Biochemist: What surface does this 69-residue minibinder cover on its target, a Campylobacter tetratricopeptide repeat protein?

The target, possibly one domain of the protein: QKACDGGNALGCYNLGVLYAKGQGVRQDYQKAAQLYQKACDGGNALGCYNLGVLYAKGQGVRQDYQKAAQLYQKACDGGNAVGCYNLGVLYKNSQSFSTAKQYYGKACDLGLQLGCDGYRKLNERGVN

The starting binder: SDNSMAAVIHAFLMEIFQNEEKIKEKGKTIKEVLDELKKEYKKLKKKGYSDKKIAEIIDKKLDKLLEEN

Folding the sequences together gives this model.
């Protein structure tokens, strides 16, 4: 359907999900990625997150962890708790502990218990 | 590195959360599923598999876990 025409971010996101899953259309990760990009550019945090997942897995796009992290950042800024948590882990593994604690805290505030646990562990280690 | 493992495994996190009830029905927690996937990643990485191939294998493993058959 043309729900995505005119830059409707939610419509682009929904159509992207149909192509990623092959629901009513032949599964097509390249098409899903294009639609998620439009959704993300239109401010849909789930579109940013789902596109990040495609880059992390190399589905329909060439695998690119830095691009995935950029997209998780956009998703986190748009209120996606899992995107925030993923960034927290990446910063922790890069030994950027204060930044990791901040992103874990954001994930926690958005309702993800994994973020709360990550925040607490770094806090217990004395990370400011 | 640990960031490569985290990137691959945590790409599955939303799918795992969306299927939490099925995981619970199979007697597992989300943490247990994540730990199993991390173990699989490390095993396959030691065998020389690329991260893309590892993601494909993990995708199939998770699909099997979430099926009723």
């Amino acid at each position: 359907q043309k729900a995505c025409d005119g830059g409707n971010a939610l419509g682009c996101y929904n159509l992207g999900v149909l192509y990623a899953k092959g629901q009513g259309v032949r599964q097509d990760y390249q098409k899903a990625a294009q639609l998620y990009q439009k959704a993300c550019d239109g401010g849909n945090a789930l579109g940013c997150y789902n596109l990040g997942v495609l880059y992390a897995k190399g589905q329909g796009v060439r695998q690119d962890y830095q691009k995935a992290a950029q997209l998780y950042q956009k998703a986190c800024d748009g209120g996606n708790a899992v995107g925030c948590y993923n960034l927290g882990v990446l910063y922790k593994n890069s030994q950027s502990f204060s930044t990791a604690k901040q992103y874990y805290g954001k994930a926690c505030d958005l309702g993800l218990q994994l973020g709360c646990d990550g925040y607490r562990k770094l806090n217990e280690r004395g990370v400011n | 590195s640990d960031n490569s493992m985290a990137a691959v495994i945590h790409a599955f996190l939303m799918e795992i959360f969306q299927n939490e009830e099925k995981i619970k029905e199979k007697g597992k927690t989300i943490k247990e599923v994540l730990d199993e996937l991390k173990k699989e990643y490390k095993k396959l990485k030691k065998k020389g598999y690329s991260d893309k191939k590892i993601a494909e294998i993990i995708d199939k493993k998770l699909d099997k876990l979430l099926e009723e058959n």

Structural biologist: A stretch of helices and loops mixing hydrophobic and polar side chains. The binder's first helix lies across target Tyr49, Lys57, Tyr65, Val82 and Tyr85. Just before that helix, binder Asn3 hydrogen-bonds to target Asn93 and Ser94, while the third helix reaches target Lys57, Gln59 and Tyr65. All structures and binding effects here are computed, not measured.

Biochemist: Is binding enhanced in the A6I+A11D mutant?

Structural biologist: No, it is predicted to be diminished. Binder Ala6 originally grazes target Val89, Leu90 and Asn93, and binder Ala11 rests against target Val53 and Lys57. The mutant cannot be placed reliably, so crowding is only a guess, and neither swap can be singled out.

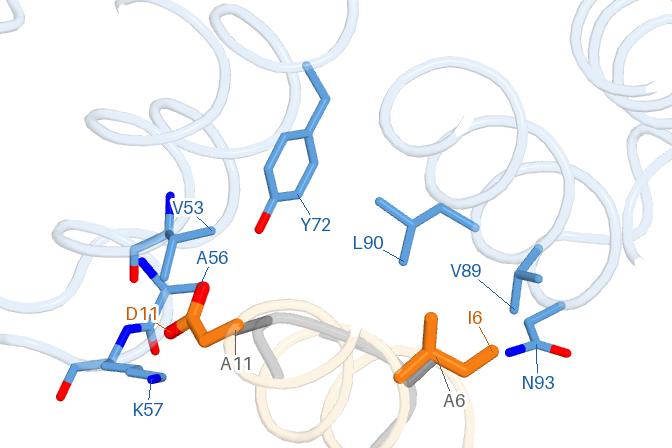
A6I+A11D laid onto the earlier pose, with old side chains gray, new ones orange, and target residues including Val53, Lys57 and Leu90 blue. Each close-up shows one of several predicted models, with close polar atoms joined by dashes; the text follows the consensus of the predictions, so the two can differ.

Biochemist: Would dropping V8K+A11W mean missing a better binder?

Structural biologist: No, drop it; predicted binding declines. Again there is no dependable pose. Binder Val8 starts against target Tyr65, where a charge may be unwelcome, and tryptophan may be too big to replace binder Ala11. The starting design remains our template.

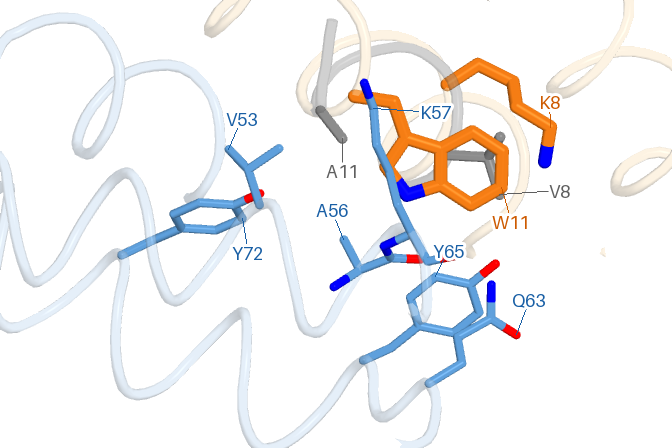
V8K+A11W with target Val53, Lys57 and Tyr65.

Biochemist: Would A7F+F12Y help or hurt the interaction?

Structural biologist: Help greatly, by the prediction, and this becomes the template. Binder Ala7 touches only target Tyr65, whereas phenylalanine also reaches Ala68, Ala69 and Leu90, plausibly filling a hydrophobic hollow. Either ring at binder position 12 lies against target Lys57. Binder Asn3 also gains a hydrogen bond to the target's Leu90 backbone, and binder Asp59 a salt bridge to target Lys57. The contacts point toward position 7, but the swaps arrive together.

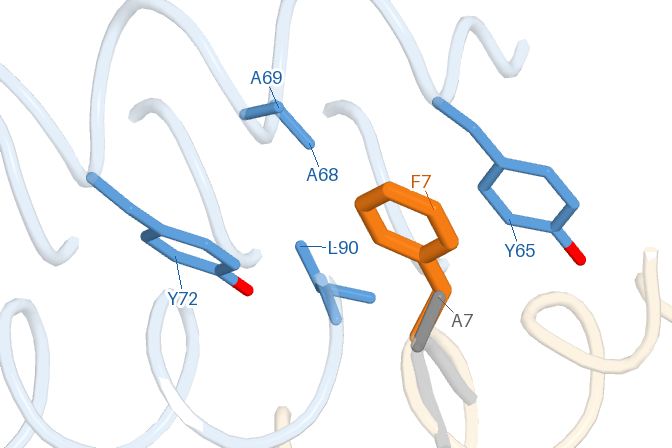
A7F with target Tyr65, Ala68, Ala69 and Leu90.

Biochemist: M14Q+K31E: keep or toss?

Structural biologist: Toss; modelled binding worsens. Binder Met14 nestles against target Tyr49 and Val82. Glutamine retains those contacts and adds hydrogen bonds with target Tyr49 and Asn80, which may not repay the cost of taking an amide out of water. Binder position 31, previously without a lasting contact, now puts a negative charge near target Asp117. Either could be responsible.

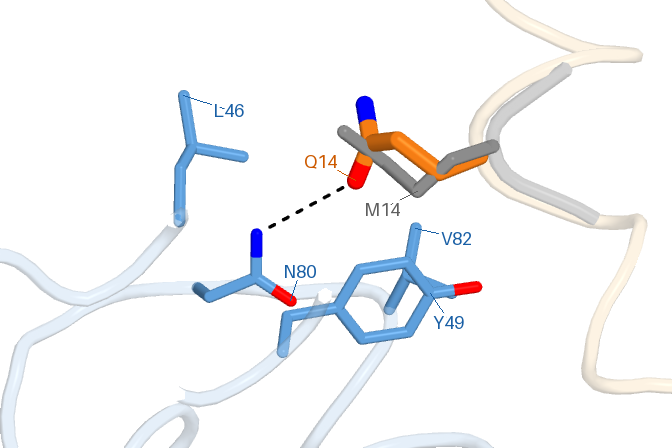
M14Q with target Tyr49, Asn80 and Val82.

Biochemist: Does N3Q enhance binding?

Structural biologist: No, it is essentially unaltered in the prediction, so the template keeps Asn3. Glutamine preserves the hydrogen bonds to target Ser94 and the Leu90 backbone. It loses the one to target Asn93, which bonds to the backbone of binder Asp2 instead. The longer amide seems to do much the same job.

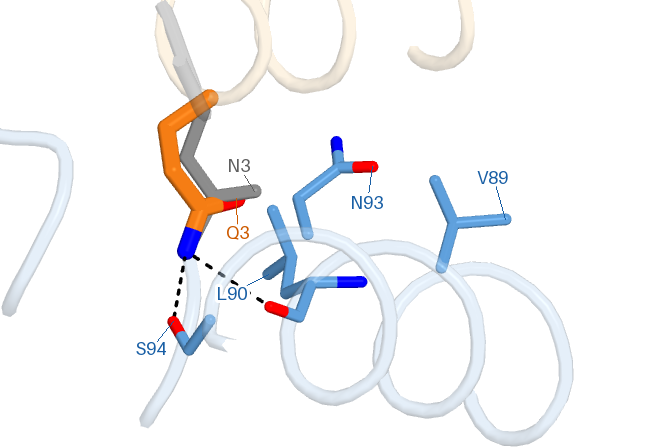
N3Q with target Leu90, Asn93 and Ser94.

Biochemist: If I leave I9V off the panel, do I miss a better binder?

Structural biologist: Yes, keep it; it is predicted to bind better and joins the template. Neither isoleucine nor valine at this first-helix position touches the target consistently, so the contacts don't explain the gain.

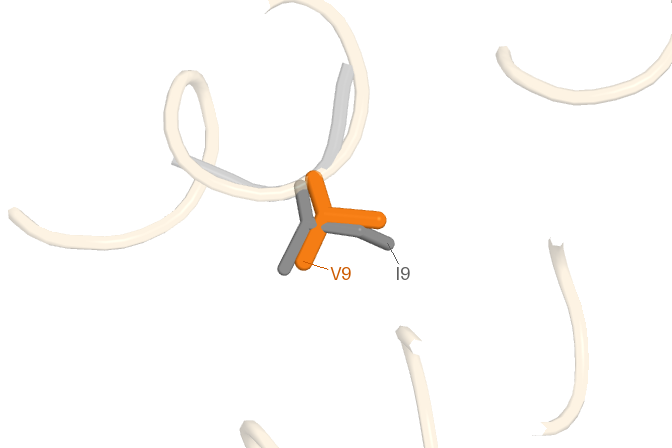
I9V, with no target residue near enough to draw.

Biochemist: Would N3Y help or hurt?

Structural biologist: Hurt badly, according to the model. Tyrosine still leans on target Leu90 and Ser94, but the hydrogen bonds from binder Asn3 are gone. A bulky ring apparently cannot replace an amide that both donates and accepts hydrogen bonds at close range.

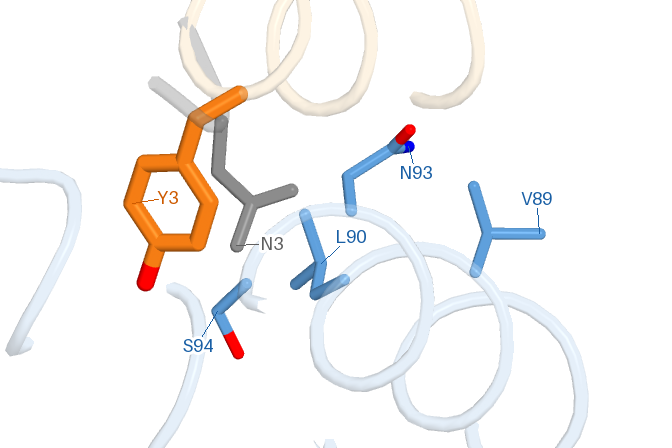
N3Y with target Leu90, Asn93 and Ser94.

Biochemist: L13S+F17V: keep or toss, binding-wise?

Structural biologist: Keep; predicted binding improves, and both swaps enter the template. Binder position 13 trades leucine's contacts with target Val82, Tyr85 and Leu114 for a serine hydrogen bond to target Asn86. Binder position 17 lets go of target Val82 and Leu114 but retains Leu112. Elsewhere, binder His10 and Ile30 pick up target Tyr85 and Leu114 respectively, while binder Ala11 loses target Val53. Smaller side chains may let the helices settle differently, though I can't divide the credit.

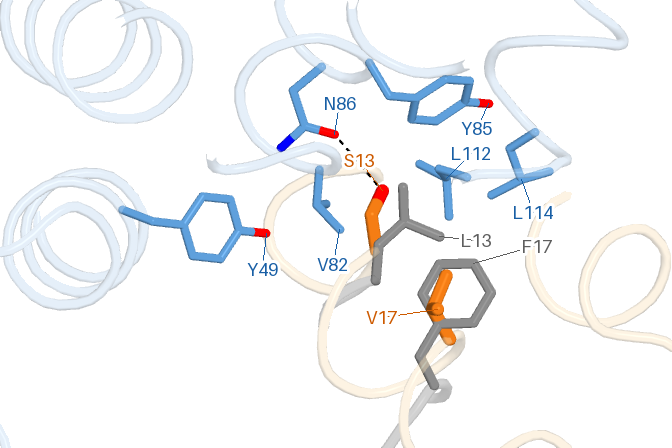
L13S+F17V with target Val82, Asn86, Leu112 and Leu114.

Biochemist: Is binding enhanced by N3D+A55M?

Structural biologist: No, the model has it sharply diminished. Aspartate at binder position 3 only brushes target Asn93 and Ser94, and lacks the donor needed to bond to a backbone carbonyl. Binder Met55 sits against target Lys57 as alanine does, but binder Lys52 and Asp59 lose their hydrogen bonds to target Gly58 and Gln59. Both swaps may contribute.

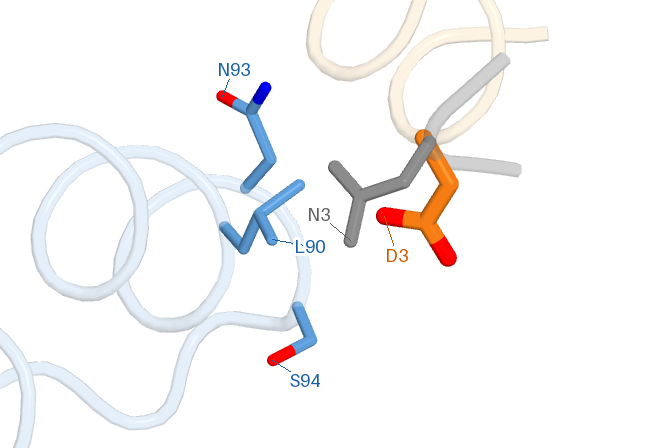
N3D with target Leu90, Asn93 and Ser94.

Biochemist: Would I lose a better binder by skipping V8L+Y12F?

Structural biologist: No, skip it; computed binding declines. Binder Val8 skims target Tyr65, and leucine merely adds glancing contacts with target Ala56, Lys57 and Gln63. Binder position 12 still meets target Lys57 without its hydroxyl. Farther off, binder Asn3 loses its hold on target Leu90, which might reflect a shift caused by either swap.

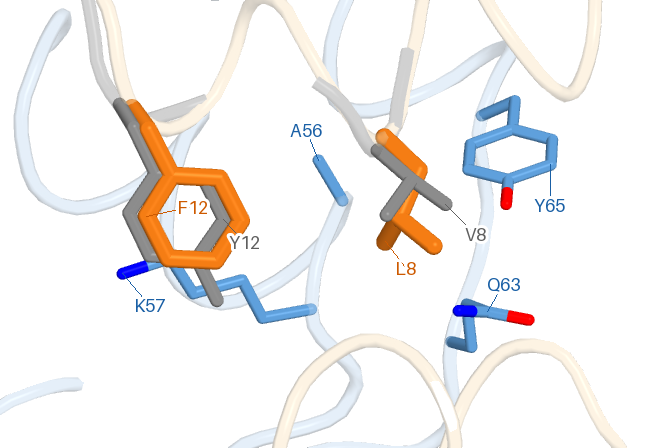
V8L+Y12F with target Ala56, Lys57, Gln63 and Tyr65.

Biochemist: Does I30A help or hurt?

Structural biologist: Neither, really, in the prediction, so the template stands. Shortening Ile30, on the binder's second helix, removes its contact with target Leu114. Binder Lys31 takes up that contact, perhaps compensating.

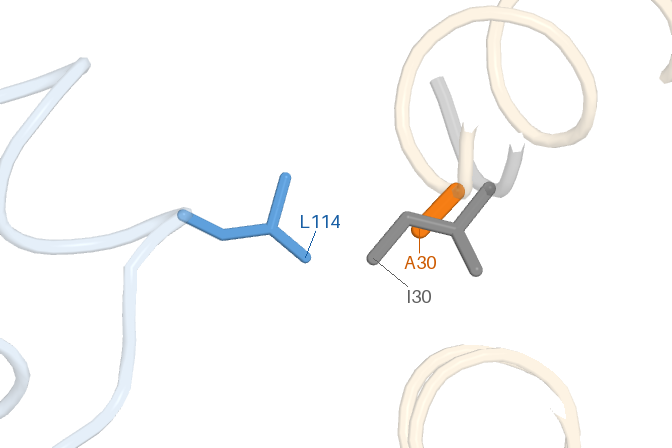
I30A with target Leu114.

Biochemist: A11W alone: keep or toss?

Structural biologist: Toss; predicted binding is much worse. Binder Ala11 touches target Lys57, and tryptophan adds target Ala56 and a hydrogen bond to Tyr65. Binder Phe7 and His10 gain contacts too. Yet binder Asn3 loses target Leu90 and its hydrogen bond to Asn93. I infer that the large ring displaces the helix, spoiling more than it adds.

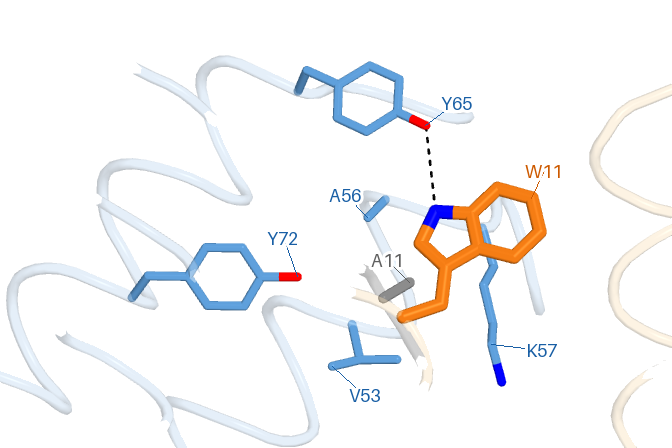
A11W with target Ala56, Lys57 and Tyr65.

Biochemist: Does the K52Y mutant bind more tightly?

Structural biologist: No, computed binding is about the same, and the template keeps Lys52. Lysine's hydrogen bond to the backbone of target Gly58 gives way to tyrosine resting on that same loop residue, apparently an even trade.

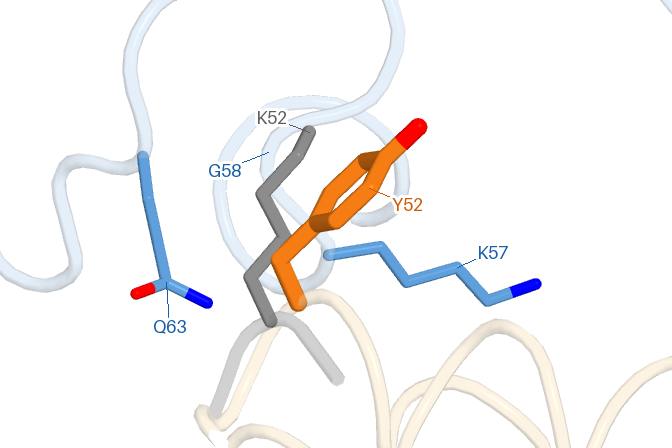
K52Y with target Lys57, Gly58 and Gln63.

Biochemist: Would dropping F7L+D51N cost me a better binder?

Structural biologist: No, drop it; predicted binding falls steeply. Leucine at binder position 7 keeps target Tyr65 and Leu90 and adds Ala56, but no longer reaches Ala68 or Ala69. Binder position 51 switches its hydrogen bond from target Tyr65 to Gln63, and binder Asn3 loses its bonds to target Leu90 and Asn93. This pair alone can't tell us which swap matters more.

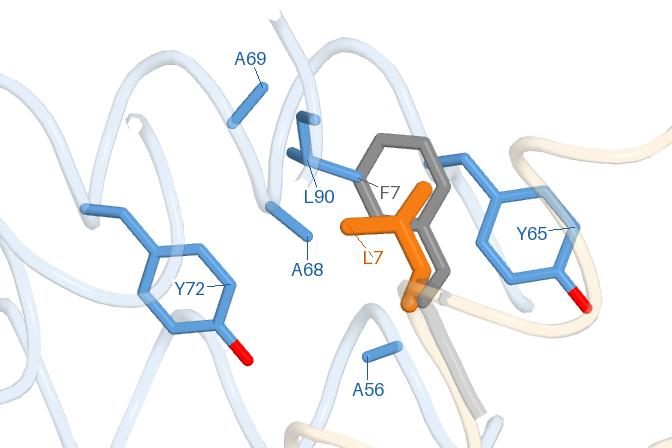
F7L with target Ala56, Tyr65, Ala68, Ala69 and Leu90.

Biochemist: Would S4E+Y12H help or hurt?

Structural biologist: Hurt, the model says. Binder position 4 stays against target Tyr65, and binder position 12 against target Lys57, so local contacts explain little. Binder Asn3 again loses its bonds to target Leu90 and Asn93. Binder Asp2 engages that Asn93 instead, seemingly without making up the difference.

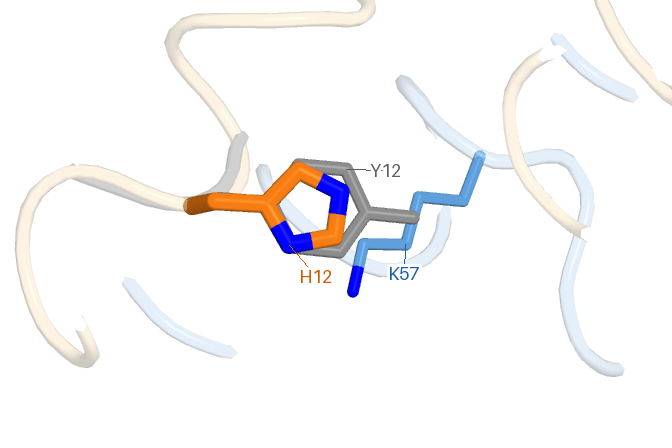
Y12H with target Lys57.

Biochemist: F7I: keep or toss?

Structural biologist: Toss; modelled binding worsens greatly. Like leucine, isoleucine touches target Ala56, Tyr65 and Leu90 but misses Ala68 and Ala69, and binder Asn3 loses its bond to target Asn93. This single swap isolates binder Phe7, and suggests that the ring's reach and shape matter beyond being hydrophobic.

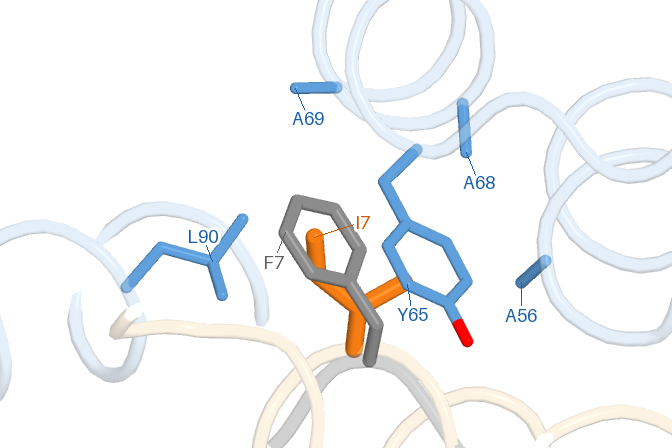
F7I with target Ala56, Tyr65, Ala68, Ala69 and Leu90.

Biochemist: Which design comes out best overall?

Structural biologist: The template carrying A7F+I9V+F12Y+L13S+F17V. It is predicted to bind far better than the start, with a confidently modelled interface.

Its sequence: SDNSMAFVVHAYSMEIVQNEEKIKEKGKTIKEVLDELKKEYKKLKKKGYSDKKIAEIIDKKLDKLLEEN

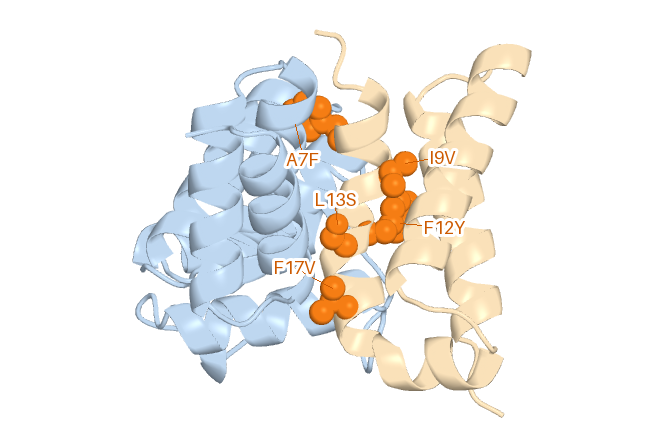
The final complex, with the target pale blue, the binder pale orange, and side chains that differ from the start as orange spheres.

Biochemist: So what does this target want from a binder?

Structural biologist: The predictions most clearly favor phenylalanine at binder position 7, spanning target Tyr65, Ala68, Ala69 and Leu90, and a neutral amide, asparagine or glutamine, at binder position 3, bonding to target Ser94 and the Leu90 backbone. They also favor keeping binder position 11 small beside target Lys57.

With less certainty, since the evidence comes from paired swaps, they favor the binder's Tyr12 against target Lys57, its hydrophobic Met14 against target Tyr49 and Val82, and its compact Ser13 and Val17 facing target Asn86 and Leu112. Binder Val9 is preferred for no visible reason. On the third helix, binder Asp51 and Asp59 supply polar links to target Tyr65, Lys57 and Gln59, while binder positions 30 and 52 each tolerate the swap tried.

Avoid tyrosine, and probably aspartate, at binder position 3, branched aliphatic side chains at 7, and bulk at 11. And look beyond the swapped residue: several mutants with weaker predicted binding keep or add local contacts while loosening those of binder Asn3.